Scientist: The target is bacterial ribonuclease H: MKSVKLFSDGSCLGNPGAGGWAYILQYGDAIKKASGAEAMTTNNQMELTAAIMGLSALKQPCRVELFTDSEYVVKAISSWLAKWVATDFKGKKNADLWRRYLAAAAPHEIKASWVKGHAGHPQNEECDAMARAAAEAIKG

The starting nanobody, numbered sequentially, is: EVQLVESGGGLVQPGRSLTLSCAASGFDIRVALMGWYRQAPGKQRELVAAIIGGQIAYADSVKGRFTISRDNAKNSIYLQMNSLRPEDTALYYCAAILLRYYERYWGQGTQVTVSS

Folding the sequences together gives this model.
Amino acid sequence: MKSVKLFSDGSCLGNPGAGGWAYILQYGDAIKKASGAEAMTTNNQMELTAAIMGLSALKQPCRVELFTDSEYVVKAISSWLAKWVATDFKGKKNADLWRRYLAAAAPHEIKASWVKGHAGHPQNEECDAMARAAAEAIKG
Amino acid sequence: EVQLVESGGGLVQPGRSLTLSCAASGFDIRVALMGWYRQAPGKQRELVAAIIGGQIAYADSVKGRFTISRDNAKNSIYLQMNSLRPEDTALYYCAAILLRYYERYWGQGTQVTVSS
């Protein structure tokens, strides 16, 4: 099983408002980057969408280390999701996005790691810039 | 065909232990949430324990007494129930949520009765 690093970030110019997501996948020297935008979304939705899109780009089961500055995404993946799924997301936001996450993550082994924003993590800073650029492009 | 077959229920005295087993077929439990739920007479079905990936959740009422575990090679999950109390008396169900299409399946249940 290949070990890959996935860096993800979301940005939203209002909450709700125009938003963008971005990811960087790394496997040895191989790098894949992507971004996208949503005209009306929230910061948490973009953070989660970035992770979904990155996982969906994998073509085989992998051991994935996910790096994000979203406490929401990290805490859910590390601690909350088992109970949320088991109780059918009763009283929880973003159930449909989380179901998409779970489908994308299912073949993989995921470890989520929180990174402090603006603390010199180059790949996450690049994701932030890509996500913000995507959000600003769709706003206009 | 997805099937979940529970076993291991029975009548036990308070303070004793039981192990429930659930054998799954028709899917790989690694791509599902696997869980134990229970329904006591006159009550709604409630979560007992669930496992998905490396993450486990327990209901507050059983935390520290019950342990869910998974054996991927046997495609099975288990519930070790220690320090059983009369209020643990219920029909215990194995459940699976297949994550690709979010399909939910239930076993037929195994009765656990805790009585003097």

Colleague: All structures and effects on binding here are computed, not measured.

Scientist: Round one combines R30F, L99K, Y102L and R104I. Binder Arg30 grazes target Ala106, Leu99 rests against target Leu102 and Ala106, Tyr102 meets target Val85 and Arg99, and Arg104 forms a salt bridge with target Asp88. What happens?

Colleague: The modelled interface deteriorates sharply, with no reliable pose. Putting a charge on a hydrophobic patch may contribute, but the mutations cannot be judged separately.

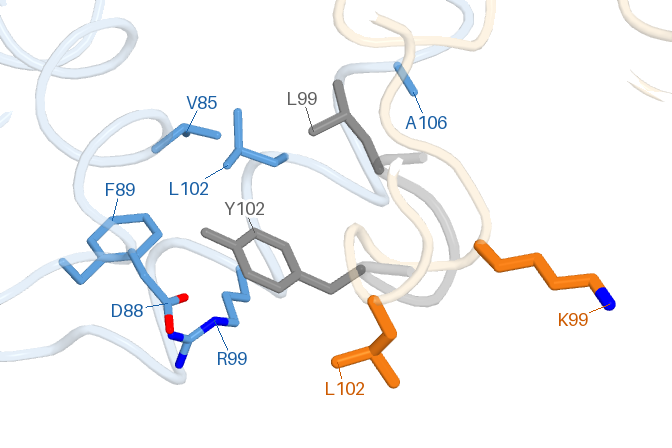
Y102L and L99K near target Val85, Arg99 and Leu102, with old side chains gray, new ones orange and target residues blue. These views use one predicted model apiece and draw its polar contacts as dashes; a bond that most other predictions lack is treated as absent in the text.

Scientist: What about R104H alone, replacing the partner of target Asp88?

Colleague: Predicted binding is about the same, so the baseline stays. Histidine makes no lasting contact, suggesting that the salt bridge adds little here.

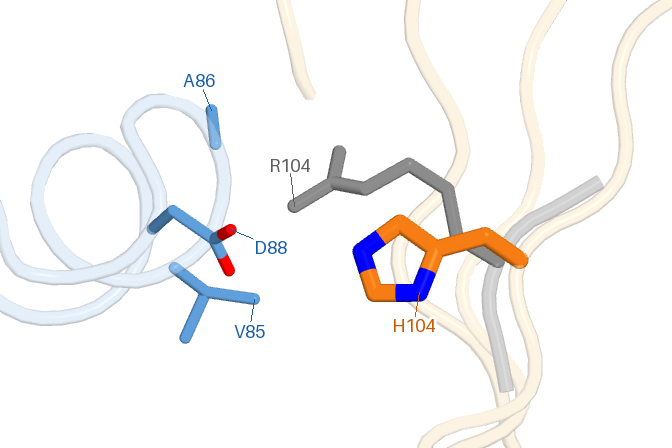
R104H near target Val85, Ala86 and Asp88.

Scientist: Next come L33Y, I56T, Y58N and L99N. Binder Leu33 contacts target Ala82, Val85 and Ala86, Ile56 and Tyr58 brush target Ala82 and Lys83 respectively, and Leu99 covers target Leu102 and Ala106.

Colleague: Together they are predicted to destabilize the complex greatly. No dependable pose emerges, though replacing both hydrophobic leucines is a plausible cause.

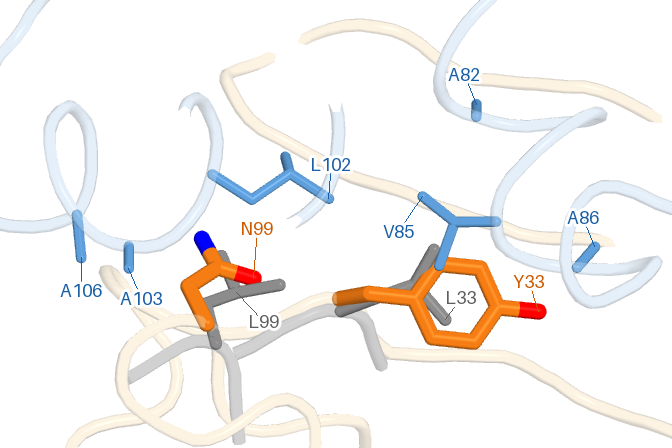
L33Y and L99N near target Ala82, Val85, Leu102 and Ala106.

Scientist: And R30M, L33I, Y58V and Y102L? Binder Arg30 and Tyr58 hardly reach the target, while Leu33 and Tyr102 share target Val85.

Colleague: This variant is predicted to bind far more weakly, and its placement is uncertain. Packing around target Val85 may suffer, but no single mutation can be blamed.

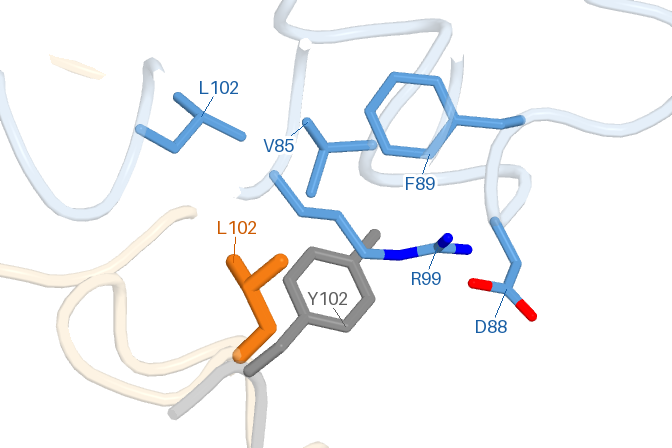
Y102L near target Val85, Phe89 and Arg99.

Scientist: What does V31R do? That CDR1 valine sits against target Ala106.

Colleague: It makes little predicted difference and is not kept. The arginine reaches target Pro107 instead, while binder Arg104 loses its salt bridge. The valine's contact seems dispensable.

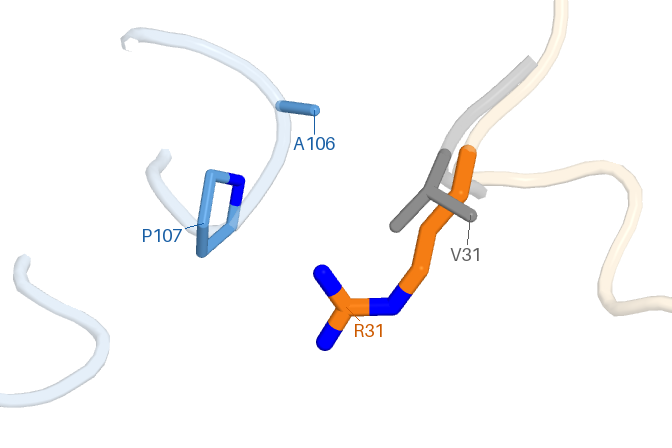
V31R near target Ala106 and Pro107.

Scientist: L99V shortens the CDR3 leucine lying across target Leu102 and Ala106.

Colleague: That is predicted to destabilize the complex. Valine keeps only the contact with target Leu102, probably because it is too short to span both helix residues.

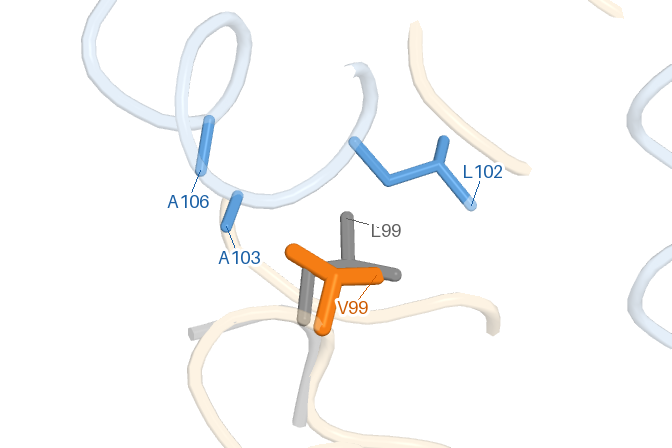
L99V near target Leu102, Ala103 and Ala106.

Scientist: How about Y102H, where the CDR3 tyrosine meets target Val85 and Arg99?

Colleague: The modelled interface improves, making this the baseline. Histidine stays against target Arg99 and hydrogen-bonds to its backbone. That bond may outweigh losing both the contact with target Val85 and binder Arg104's salt bridge.

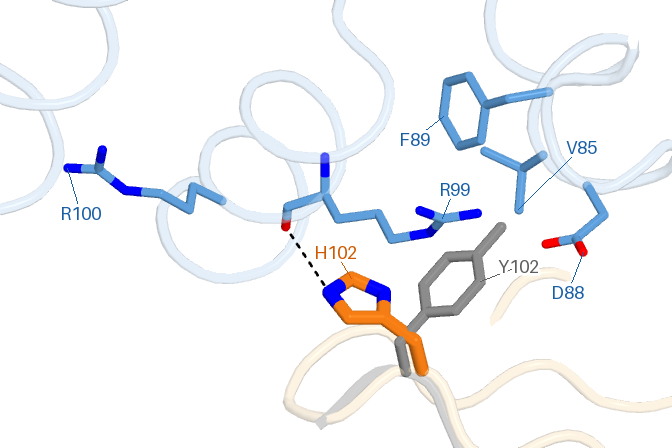
Y102H near target Val85, Asp88 and Arg99.

Scientist: Now take L33V, I52V, Q55R and L99W. Both leucines lie on target helices, and binder Ile52 touches target Ala82. Binder Gln55 hydrogen-bonds to the backbone of target Ile77, Leu81 and Ala82.

Colleague: Much weaker binding is predicted, without a trustworthy pose. Shrinking two side chains while enlarging two others might spoil the fit, but there are no contacts to confirm it.

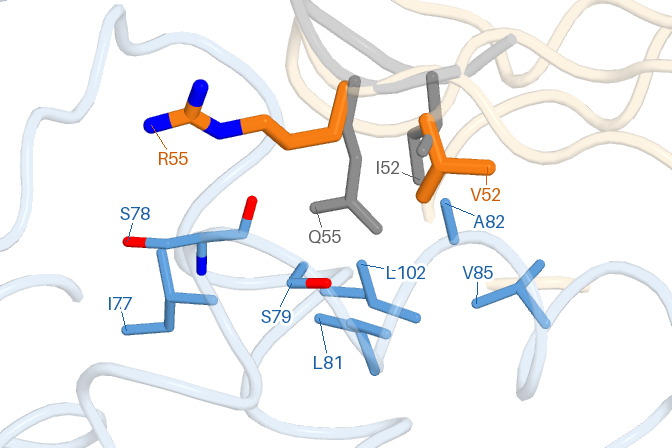
Q55R and I52V near target Ile77, Leu81 and Ala82.

Scientist: Y58F removes the hydroxyl from the CDR2 tyrosine that skims target Lys83.

Colleague: The modelled interface is essentially unchanged, and tyrosine stays. Phenylalanine makes the same glancing contact, so the hydroxyl probably contributes little.

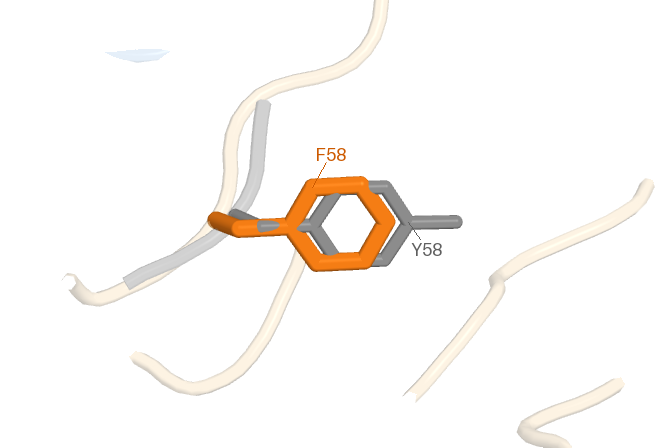
Y58F, with no target residue close enough to be drawn.

Scientist: Its neighbour, binder Ala57, nestles against target Ala82 and Lys83. What does A57M do?

Colleague: It is predicted to destabilize the complex severely. Methionine touches the same two residues, so the contacts alone don't explain the loss. Perhaps the longer chain fits awkwardly so near the helix.

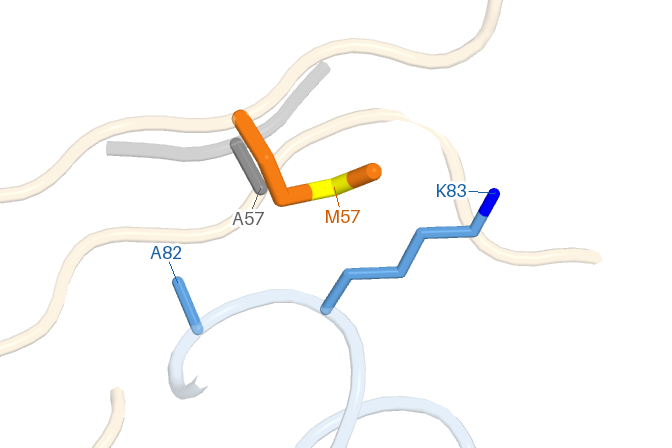
A57M near target Ala82 and Lys83.

Scientist: And L33Y by itself, replacing the CDR1 leucine on target Ala82, Val85 and Ala86?

Colleague: The modelled interface deteriorates markedly. Tyrosine retains target Val85 and Ala86 but loses Ala82, and binder Ile97 also parts from target Val85. The large, flat ring probably disturbs packing that suits leucine.

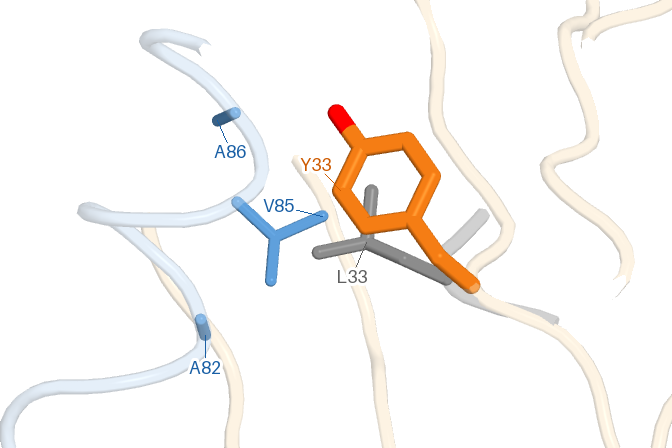
L33Y near target Ala82, Val85 and Ala86.

Scientist: L99A leaves only a methyl group where leucine spans target Leu102 and Ala106.

Colleague: The nanobody is predicted to bind much more weakly. Alanine touches only target Leu102. New backbone hydrogen bonds, from binder Gln55 to target Ala76 and binder Arg104 to target Val85, do not compensate. As with valine, lost hydrophobic reach is the likely cost.

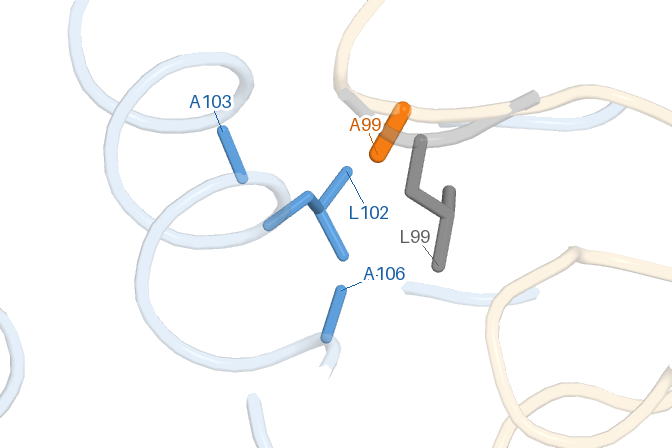
L99A near target Leu102, Ala103 and Ala106.

Scientist: What about Q55T? This CDR2 glutamine bonds to the backbone of target Ile77, Leu81 and Ala82, and leans on target Ser79 and Ala82.

Colleague: Predicted binding hardly moves, and the baseline keeps glutamine. Threonine simply rests against target Ser78. The lost hydrogen bonds may bring little net benefit, since polar groups give up bonds to water to form them.

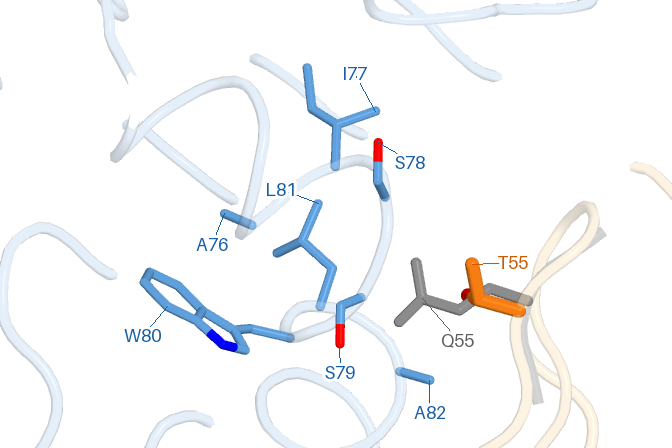
Q55T near target Ile77, Ser78, Leu81 and Ala82.

Scientist: A57W puts an indole in place of the alanine beside target Ala82 and Lys83.

Colleague: Weaker binding is predicted. Tryptophan contacts only target Lys83, and the binder's framework Tyr37 loses its packing against target Ala86. Crowding is plausible, although methionine fares worse, so size cannot be the whole explanation.

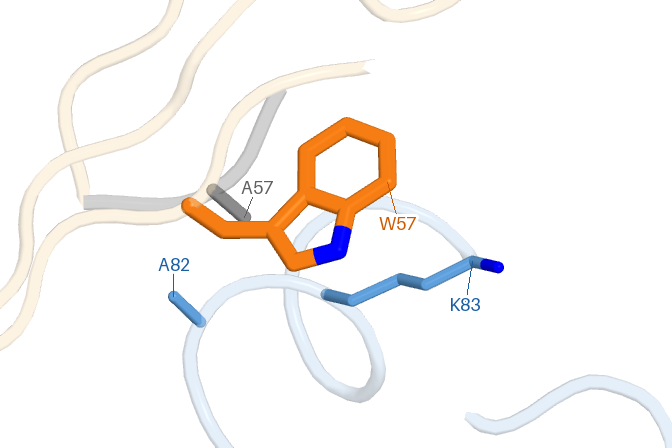
A57W near target Ala82 and Lys83.

Scientist: I97V trims a carbon from the CDR3 isoleucine touching target Val85. What follows?

Colleague: It is predicted to stabilize the complex and joins Y102H in the baseline. Valine preserves the contact, and binder Arg104 gains a hydrogen bond to the backbone of target Val85. The smaller side chain may let the loop settle more comfortably.

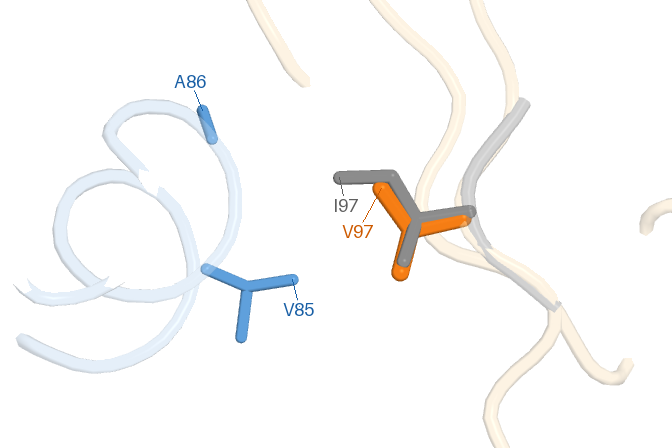
I97V near target Val85 and Ala86.

Scientist: Consider I52M, L98I, Y101I and H102Y. Binder Ile52 touches target Ala82 and His102 touches target Arg99, while binder Leu98 and Tyr101 have no persistent target contacts.

Colleague: This combination is predicted to bind more tightly and becomes the baseline. Binder Met52 spreads across target Leu81, Ala82 and Val85. The restored Tyr102 contacts target Val85, Phe89, Arg99 and Leu102 and hydrogen-bonds to target Asp88, which regains its salt bridge with binder Arg104. Neither new isoleucine engages the target steadily.

Meanwhile, binder Val31 and Tyr37 lose packing against target Ala106 and Ala86 respectively, and binder Gln55 loses a backbone bond to target Trp80. Broader packing around target Val85 may outweigh those losses, but no mutation can take individual credit.

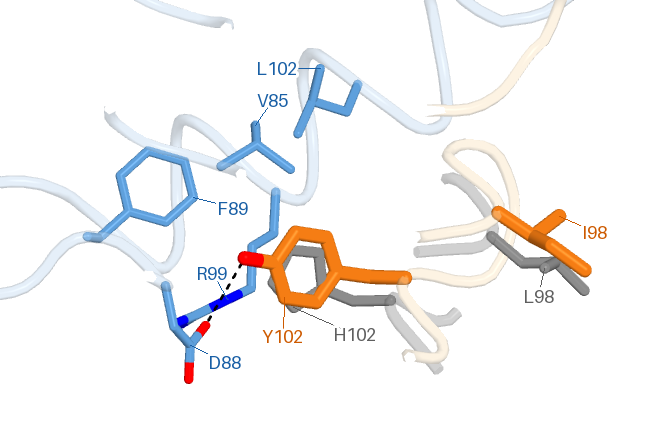
H102Y and L98I, shown with target Val85, Asp88, Phe89, Arg99 and Leu102.

Scientist: What of M52V, Q55T, L99Y and Y102L? Binder Met52 and Tyr102 make those broad contacts, Gln55 bonds to the target backbone, and Leu99 now touches just target Leu102.

Colleague: The modelled interface deteriorates greatly, so the baseline stands. The pose is too uncertain to interpret, though smaller side chains at binder positions 52 and 102 could sacrifice packing.

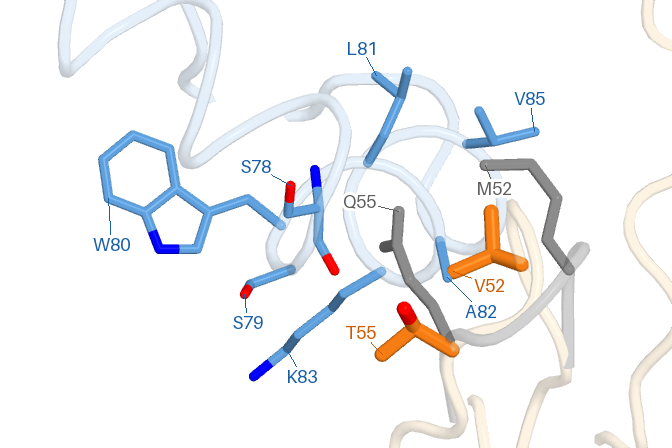
Q55T and M52V laid onto the earlier design's pose, near target Ser78, Leu81, Ala82 and Val85.

Scientist: Which design is best overall?

Colleague: The one carrying I52M, I97V, L98I and Y101I, with its original tyrosine back at position 102. It is predicted to bind far more tightly than the starting nanobody: EVQLVESGGGLVQPGRSLTLSCAASGFDIRVALMGWYRQAPGKQRELVAAIMGGQIAYADSVKGRFTISRDNAKNSIYLQMNSLRPEDTALYYCAAVILRIYERYWGQGTQVTVSS

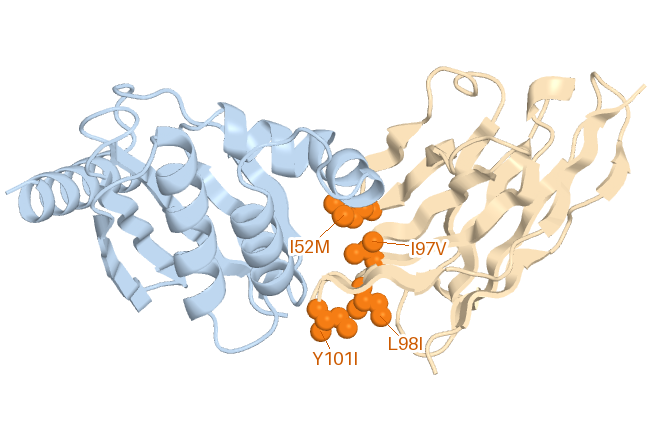
The final complex, with the target pale blue, the binder pale orange and side chains that differ from the start as orange spheres.

Scientist: So what does this target want from a binder?

Colleague: The predictions favor closely fitted hydrophobic side chains on the helical surface around target Ala82, Val85, Ala86 and Leu102. On the binder, single mutations support leucine at 33 and 99, alanine at 57 and valine at 97. Methionine at 52 is supported only in combination. Position 102 appears to suit a ring that can hydrogen-bond: histidine is favored in the starting background, while tyrosine features in the best design.

Binder Gln55 and Arg104 supply polar contacts, yet threonine and histidine, respectively, replace them at little predicted cost. The changes to avoid, according to the predictions, are tyrosine at binder position 33, bulky residues at 57, shorter side chains at 99, and combinations that replace Leu33 or Leu99 along with other contact residues.